Design review of an antibody Fv against a glycine cleavage H protein lipoyl domain

The target is the lipoyl-binding domain of the probable glycine cleavage system H protein from Natronomonas pharaonis: VVRVGITDFAQDELGDIVFVELPSVGDRIEHEAEFGVIESIKAVSDLYAPVSGEVVAVNDDLEDAPELVNDDPFGDGWLLEVE

The starting Fv is: VH: EVQLVQSGAEVKKPGASVKVSCKASGYTFTSRNIHWVRQAPGQGLEWIGYILPREGIGTYRRKFQGRVTMTADTSTSTVYMELSSLRSEDTAVYYCARREKRPGRRIPFAYWGQGTLVTVSS VL: DVQVTQSPSSLSASVGDRVTITCRSSQSSSIGGFGNRLSWYLHKPGKAPQLLIYEASYRASGVPDRFSGSGSGTDFTLTISSLQPEDFATYYCQQQLRRFFTFGQGTKVEIK

Here is the predicted structure of the unmutated complex.
């Protein structure tokens, strides 16, 4: 099981995050393919999968507390887990 | 149990503003967005927008941008929606609503307030 | 702006009938072919809307199994397999595309 976070991306400036869209548990993601979206007030950034596998967990807090991605990227700001 | 309780009915004249409240209980107020939806007489449901209560940031449907402002008071667990420059077509029942939390699922509006009738008439 | 269109706008039916309502969106809500952010609600006058179906095909808690949803991409269907007296209401589909939500115009199901 691999936990994916924002630190897995070459993203330099996220700003105020207002929306995070991720797959559901049971979906399969593919290395280097789009799997989600992060939106700030100013910009939209696609998220690309760092590995292939089946999504086994998603951080459900991010839909309504997307700021956690910036505020706690190594803790409560995790995105999903893949097998 | 999650509850959303709204303020009472309002009667306003064209050009005025209205501020409708939605008091939340039964969960951690800052953990979930509050959405607003309205229904004018004889019309369907219309999504207005939502607020991130912790950050105080609103997202609004384009048609309401510039006329709607949503705010949150974390000390009272209450969200407010203010609609300005009222017109007769703004007459509607206004609902606040919240998503259901379920791990791994994207469940939309499972919890609703009781509705607030706003009447705009001369 | 996303356009969400339901069909029909209204219908008349009897208790026990099979009812089918369609929802068509101008844009898919899928990311990379995943998920359908399409939901169905029941709404009666004087009451708040009630969630029936989410993610195109999952029934919300407490919703009877006569309600089912299907579809993907831009075309979705709500089916009521055997209409009951409490099912006469207006039905709405709703699509989420990123942070924006759009309801269909509604389908009124009336007693024949």
């Amino acid at each position: 099981v691999v936990r994916v976070g924002i630190t897995d991306f070459a993203q330099d400036e996220l700003g105020d995050i207002v929306f995070v869209e991720l797959p559901s548990v049971g979906d399969r993601i593919e290395h280097e393919a789009e799997f989600g979206v992060i939106e700030s007030i100013k910009a939209v950034s696609d998220l690309y999968a760092p590995v292939s596998g089946e999504v086994v967990a998603v951080n459900d807090d991010l839909e309504d507390a997307p700021e956690l991605v910036n505020d706690d990227p190594f803790g409560d700001g995790w995105l999903l887990e893949v097998e | 149990e999650v509850q959303l309780v709204q303020s009472g009915a309002e009667v306003k004249k064209p050009g005025a503003s209205v501020k409708v409240s939605c008091k939340a209980s039964g969960y951690t107020f800052t953990s979930r967005n509050i959405h607003w939806v309205r229904q004018a007489p004889g019309q369907g449901l219309e999504w207005i927008g939502y607020i991130l209560p912790r950050e105080g940031i609103g997202t609004y449907r384009r048609k309401f941008q510039g006329r709607v402002t949503m705010t949150a008071d974390t000390s009272t667990s209450t969200v407010y929606m203010e609609l300005s420059s009222l017109r007769s077509e703004d007459t509607a029942v206004y609902y606040c609503a919240r998503r259901e939390k379920r791990p791994g699922r994207r469940i939309p509006f499972a919890y609703w307030g009781q509705g607030t009738l706003v009447t705009v008439s001369s | 702006d996303v356009q969400v269109t339901q069909s029909p706008s209204s219908l008349s039916a009897s208790v026990g009938d099979r009812v089918t309502i369609t929802c068509r969106s101008s844009q898919s809500s899928s990311i990379g072919g995943f998920g359908n952010r399409l939901s169905w609600y029941l709404h009666k006058p004087g009451k708040a809307p009630q969630l029936l179906i989410y993610e195109a095909s999952y029934r919300a808690s407490g919703v009877p199994d006569r309600f089912s949803g299907s579809g993907s991409g831009t075309d979705f269907t709500l089916t009521i397999s055997s209409l009951q007296p409490e099912d006469f209401a207006t039905y709405y589909c709703q699509q989420q595309l990123r942070r924006f939500f759009t309801f269909g115009q509604g389908t009124k199901v009336e007693i024949k």

Numbering is sequential along each chain, not by an antibody scheme. The site has an acidic helical stretch, with target D60, D61, E63, D64 and E67, which mainly faces the heavy chain. Beside it, the light chain covers strands where hydrophobic target V18, F19, F35 and V37 lie among E21 and E39. The target loop from P23 to V25 offers backbone hydrogen bonds. All structures are computed, and each effect reflects how a prediction rates the interface, not a measurement.

Heavy-chain E55T+R106K seems to enhance predicted affinity. In CDR-H2, E55 sits near the like charges of target E67 and D71, while threonine keeps the E67 contact without the charge. In CDR-H3, the arginine's salt bridge to target E63 gives way to lysine hydrogen bonds with the backbone of target L22 and P23. Either reduced repulsion or the new bonds could account for the gain. This design becomes the parent.

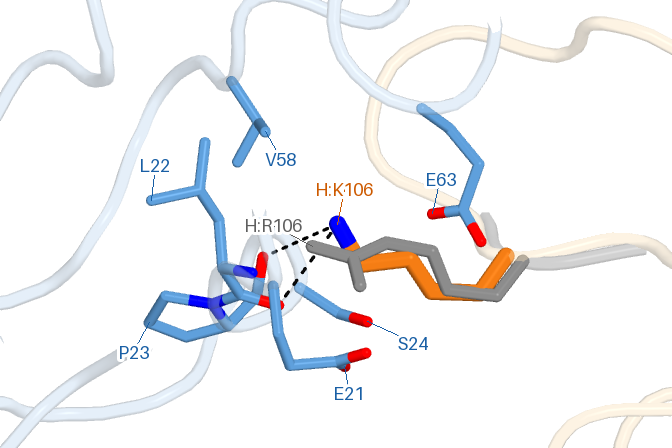
Heavy-chain R106K is shown with target L22, P23 and E63, the old side chain in gray, the new in orange and the target in blue. Each close-up shows one of several predicted models, with close polar atoms joined by dashes; some don't hold up in repeat predictions, and the text doesn't count them.

The heavy-chain R99Y variant is set against the parent, and its predicted binding is inferior. In the parent, this CDR-H3 arginine lies against target E63 and pairs with D64. Tyrosine hydrogen-bonds to E63 but brings no charge, and heavy-chain R32 also loses its salt bridges to target D61 and D64. A neutral donor appears to be a poor substitute among these acids.

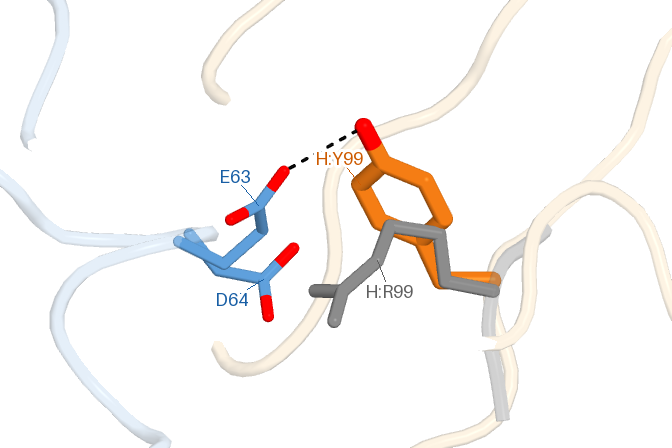
Heavy-chain R99Y is shown with target E63 and D64.

With heavy-chain R105F + light-chain R98V, predicted binding goes down sharply. The parent's heavy-chain R105 hydrogen-bonds to the backbone of target V25, and light-chain R98 rests on target V37. The variant cannot be placed reliably on the target, so its contacts are unknown. Losing positive charge against an acidic surface is a plausible cause, but neither change is isolated.

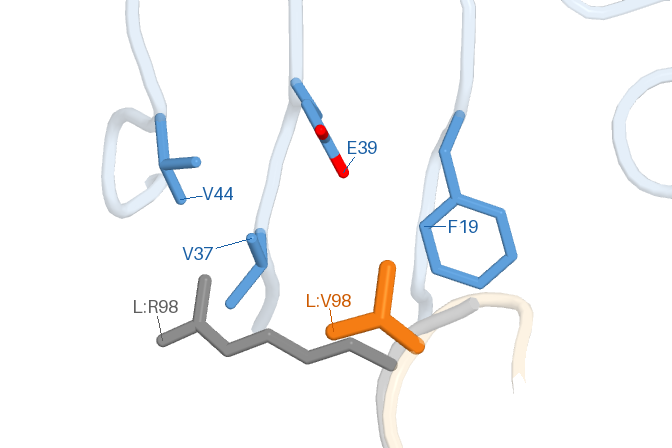
Light-chain R98V is shown with target F19, V37, E39 and V44.

Heavy-chain N33R+R99K modifies the binder next, and its computed affinity falls. N33 in CDR-H1 hydrogen-bonds to target D64, whereas arginine reaches target F19 and the backbone of V18. Lysine at 99 only grazes target E63 and loses the D64 salt bridge, and CDR-H2 loses packing against target P66 and E67. Added positive charge apparently does not make up for disturbing the fit to the helix.

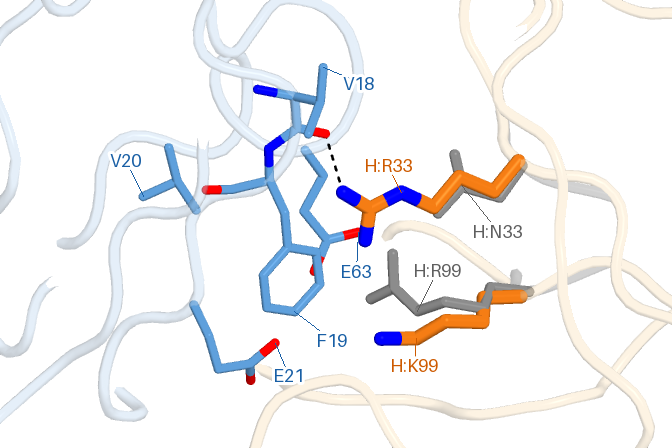
Heavy-chain N33R+R99K is shown with target V18, F19 and E63, the old binder laid onto the new pose.

The design carrying light-chain F34A roughly matches the parent in predicted binding. This CDR-L1 phenylalanine touches target P23, D27, R28, I29 and F35, while alanine makes no lasting contact. Nearby light-chain I31 gains target F35 and loses V37. The ring seems to contribute little overall despite its broad footprint. The parent is kept.

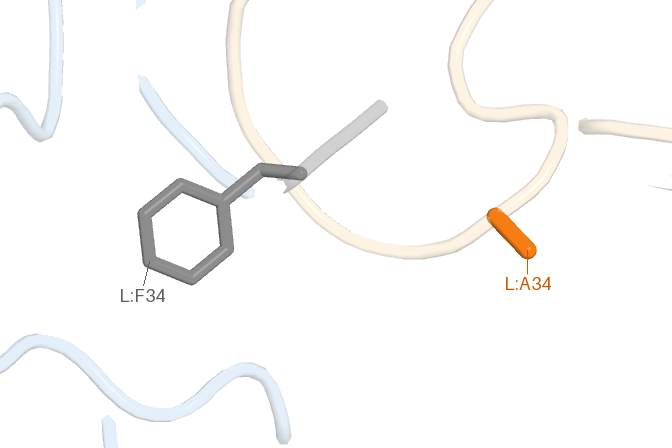
Light-chain F34A is shown with the old binder laid onto the new pose and no target residue close enough to draw.

The next change is heavy-chain R99T, and the modelled hold on the target is looser. The short threonine only skims target D64, giving up the arginine's salt bridge there and its packing against E63. Together with the tyrosine and lysine designs, this suggests that the position needs arginine's combination of reach and charge.

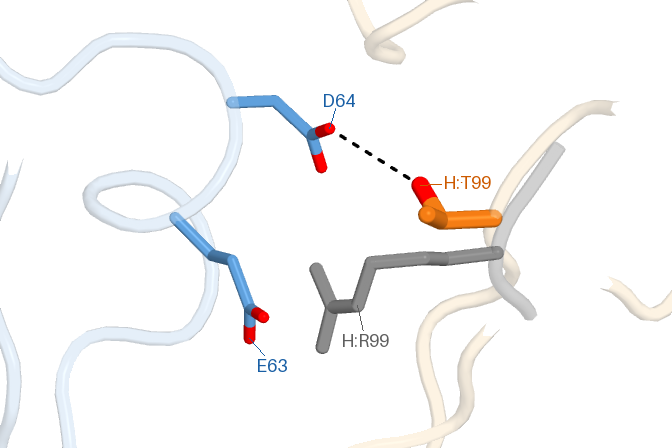
Heavy-chain R99T is shown with target E63 and D64.

Heavy-chain L52V+G104P + light-chain R37I seems to diminish predicted affinity greatly. In the parent, heavy-chain L52 covers target P66, the heavy-chain G104 backbone bonds to target V25 and D60, and light-chain R37 bridges target E21 and E63. No dependable pose emerges for the variant. Valine shortens a hydrophobic side chain, proline removes a backbone donor and isoleucine removes a charge, so any of them could be responsible.

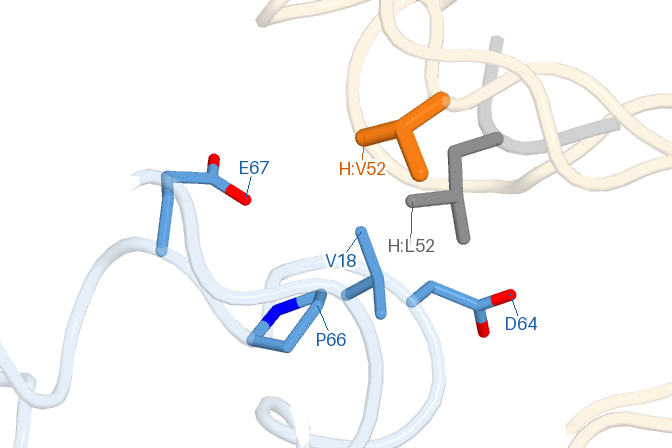
Heavy-chain L52V is shown with target V18, D64, P66 and E67.

Set against the parent, heavy-chain Y50W+G104A + light-chain F34P is about indistinguishable in computed binding. Heavy-chain position 50 stays at the margin near target V18. Heavy-chain A104 keeps the backbone bond to target D60 and trades the one with V25 for packing. Light-chain P34 gives up the ring's contacts, again suggesting that they are dispensable. These changes are not carried forward.

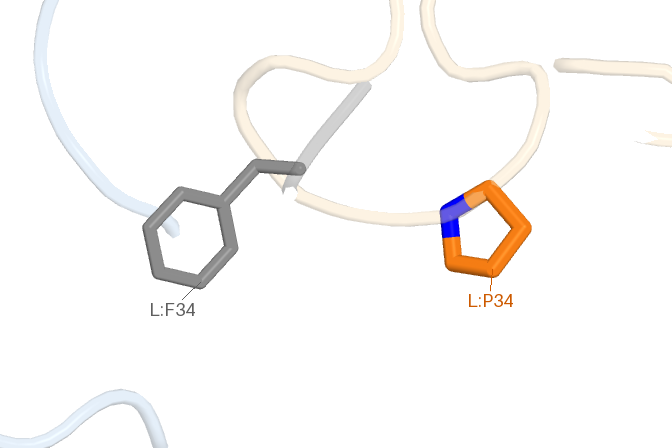
Light-chain F34P is shown with the old binder laid onto the new pose and no target residue within drawing range.

With light-chain F34L, predicted binding goes up. Leucine retains only the contact with target D27, and light-chain I31 gains packing against target F35. Alanine allows that same gain without benefit, so leucine's advantage may lie in making room while preserving both its own contact and that of light-chain I31 with target V37. This design becomes the parent.

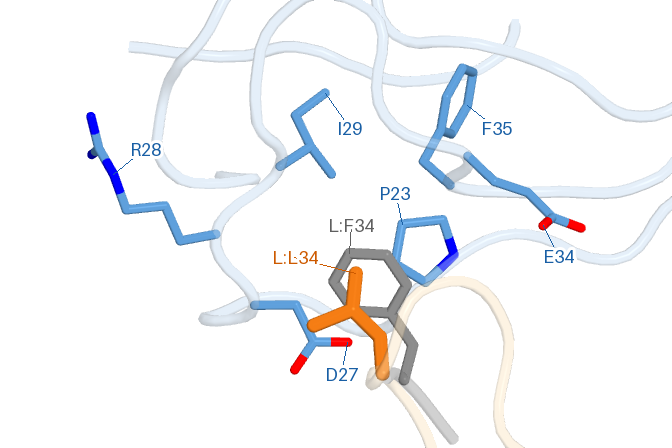
Light-chain F34L is shown with target P23, D27, R28, I29 and F35.

The binder is modified through heavy-chain I34M, and its expected affinity holds steady. Neither side chain at this CDR-H1 position makes a stable target contact. Light-chain R98 picks up packing against target V37 with no evident benefit, and the parent stands.

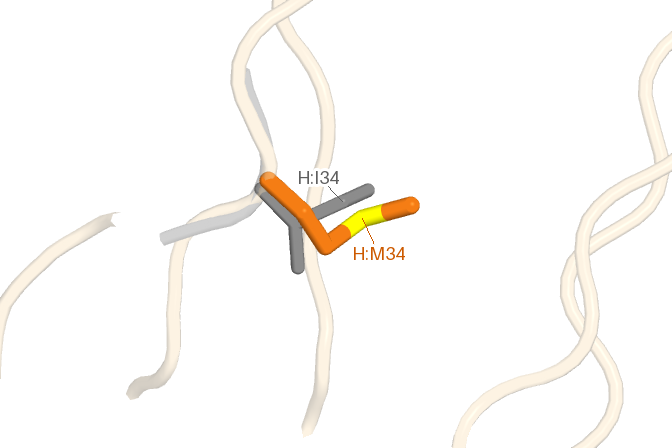
Heavy-chain I34M is shown with no target residue close enough to draw.

The design carrying heavy-chain F29L+R102Y+I107V outperforms the parent in predicted binding. Positions 29 in CDR-H1 and 107 in CDR-H3 have no persistent target contact before or after, and either residue at 102 only brushes target D60. Heavy-chain N33 even loses a hydrogen bond to target D64. The contacts do not explain the gain, though an effect on loop shape is possible. All three changes pass into the new parent.

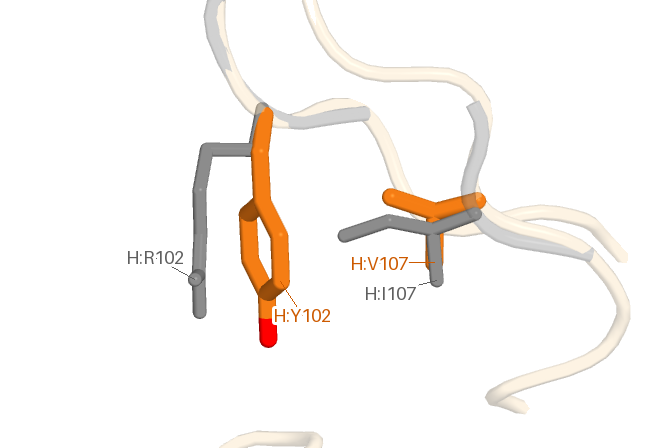
Heavy-chain R102Y+I107V is shown with no target residue near enough to draw.

With the changes heavy-chain I34M + light-chain S29N+G33A, the modelled hold is neither tighter nor looser. The methionine stays off the interface. In CDR-L1, asparagine turns a glancing contact with target E21 into a hydrogen bond, and alanine reaches target F35, which glycine does not. Light-chain I31 loses contact with target E21 and G36, however, so gains and losses may cancel. The parent is kept.

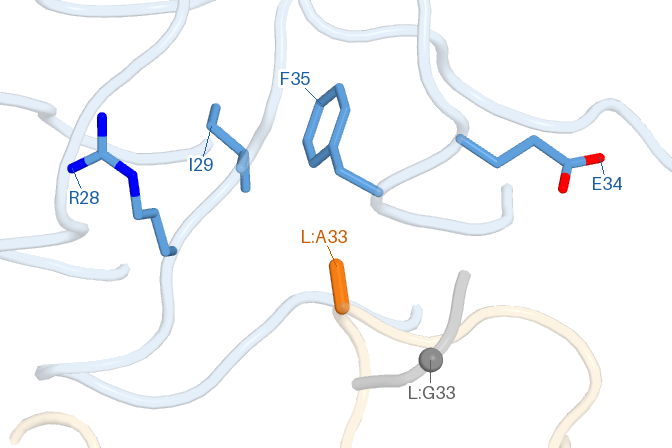
Light-chain G33A is shown with target R28, I29, E34 and F35, the old binder laid onto the new pose.

Heavy-chain I34M + light-chain S29N seems to diminish predicted affinity. Neither new residue holds a target contact, while heavy-chain R105 loses its bond to target S24 and light-chain R99 leaves target V18. This design differs from the preceding one only in lacking light-chain G33A, so the alanine appears to compensate in this setting, perhaps by positioning the asparagine. Since I34M alone is neutral in an earlier parent, S29N is the likelier liability.

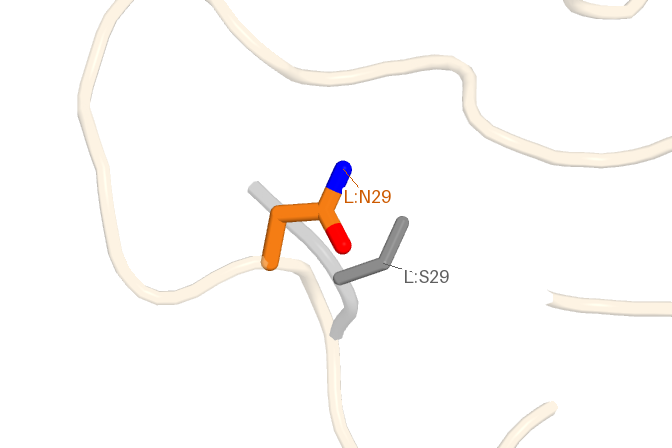
Light-chain S29N is shown with no target residue close enough to draw.

The light-chain G32S+L34F variant is compared with the parent, and its computed binding is inferior. Serine loses the glycine's faint contact with target E34. The restored phenylalanine lies against target P23 and F35 instead of D27, and light-chain I31 loses target F35. This fits the idea that the ring competes with I31, although the serine may share the blame.

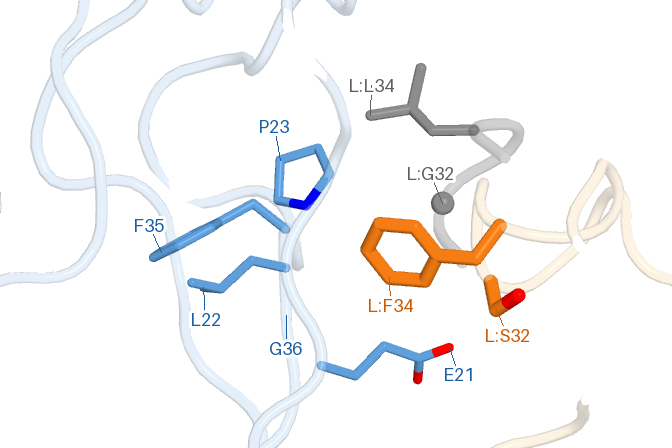
Light-chain G32S+L34F is shown with target E21, P23 and F35, the old binder laid onto the new pose.

With heavy-chain K101Y + light-chain G35H+R99F, predicted binding goes down steeply. Heavy-chain Y101 hydrogen-bonds to target D64 in place of the lysine's D60 contact and D61 salt bridge. Light-chain F99 still touches target F19 and E39 but loses V18 and the E39 salt bridge, and light-chain H35 loses a marginal contact with target D27. The missing charge pairs are the likeliest cause, though their shares cannot be separated.

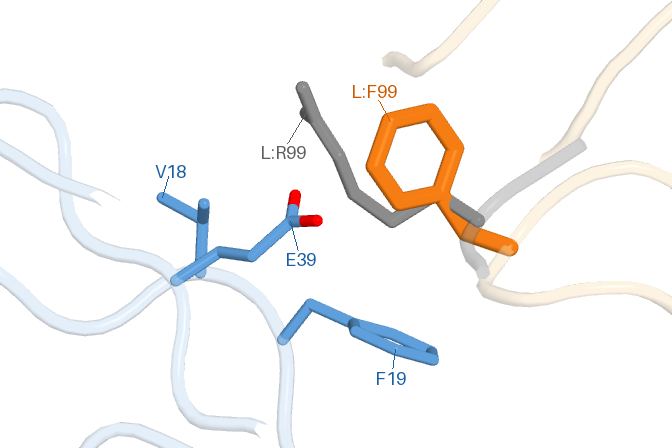
Light-chain R99F is shown with target V18, F19 and E39.

When the binder is modified through heavy-chain K101H+P103H + light-chain E55Q, its expected affinity falls a long way. Heavy-chain H101 keeps target D60 and bonds to D64 but lacks the D61 salt bridge. Heavy-chain H103 gains backbone bonds to target V25 and D60 as neighboring G104 loses its V25 bond, suggesting a shifted loop. Light-chain Q55 gives up the hydrogen bond to target S24. The new contacts apparently cannot replace the old arrangement.

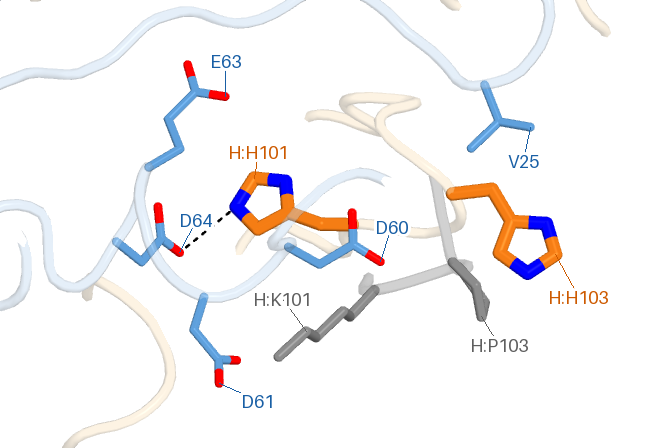
Heavy-chain K101H+P103H is shown with target V25, D60, D61 and D64.

The best design overall carries heavy-chain F29L+E55T+R102Y+R106K+I107V + light-chain F34L. It is predicted to bind far better than the start, with moderate confidence in the modelled interface. Its sequence is: VH: EVQLVQSGAEVKKPGASVKVSCKASGYTLTSRNIHWVRQAPGQGLEWIGYILPRTGIGTYRRKFQGRVTMTADTSTSTVYMELSSLRSEDTAVYYCARREKYPGRKVPFAYWGQGTLVTVSS VL: DVQVTQSPSSLSASVGDRVTITCRSSQSSSIGGLGNRLSWYLHKPGKAPQLLIYEASYRASGVPDRFSGSGSGTDFTLTISSLQPEDFATYYCQQQLRRFFTFGQGTKVEIK

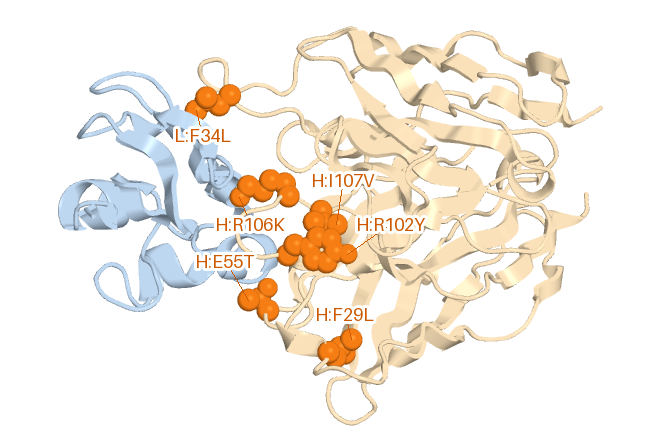
The final complex is shown with the target in pale blue, the binder in pale orange and side chains that differ from the start as orange spheres.

The predictions favor long basic side chains placed at the target's acids: heavy-chain R99 at E63, K101 at D61 and R54 at E67, and light-chain R37 at E21 and E63, with light-chain R98 and R99 at E39. The evidence is firmest for heavy-chain R99, the only one of these changed alone. They also favor a CDR-H3 that hydrogen-bonds along target L22 to V25 through a small residue at heavy-chain 104, followed by R105 and K106, and they favor keeping heavy-chain N33 beside target D64.

Hydrophobic contact in the favored design comes from heavy-chain L52 on target P66 and light-chain I31 on target F35 and V37, with leucine preferred to phenylalanine or alanine at light-chain 34. A neutral residue at heavy-chain 55 appears to suit target E67, though it is tested only alongside another change. The predictions argue against trading salt-bridging residues for neutral or aromatic ones, crowding light-chain I31, and assuming that a side chain helps simply because it touches more of the target.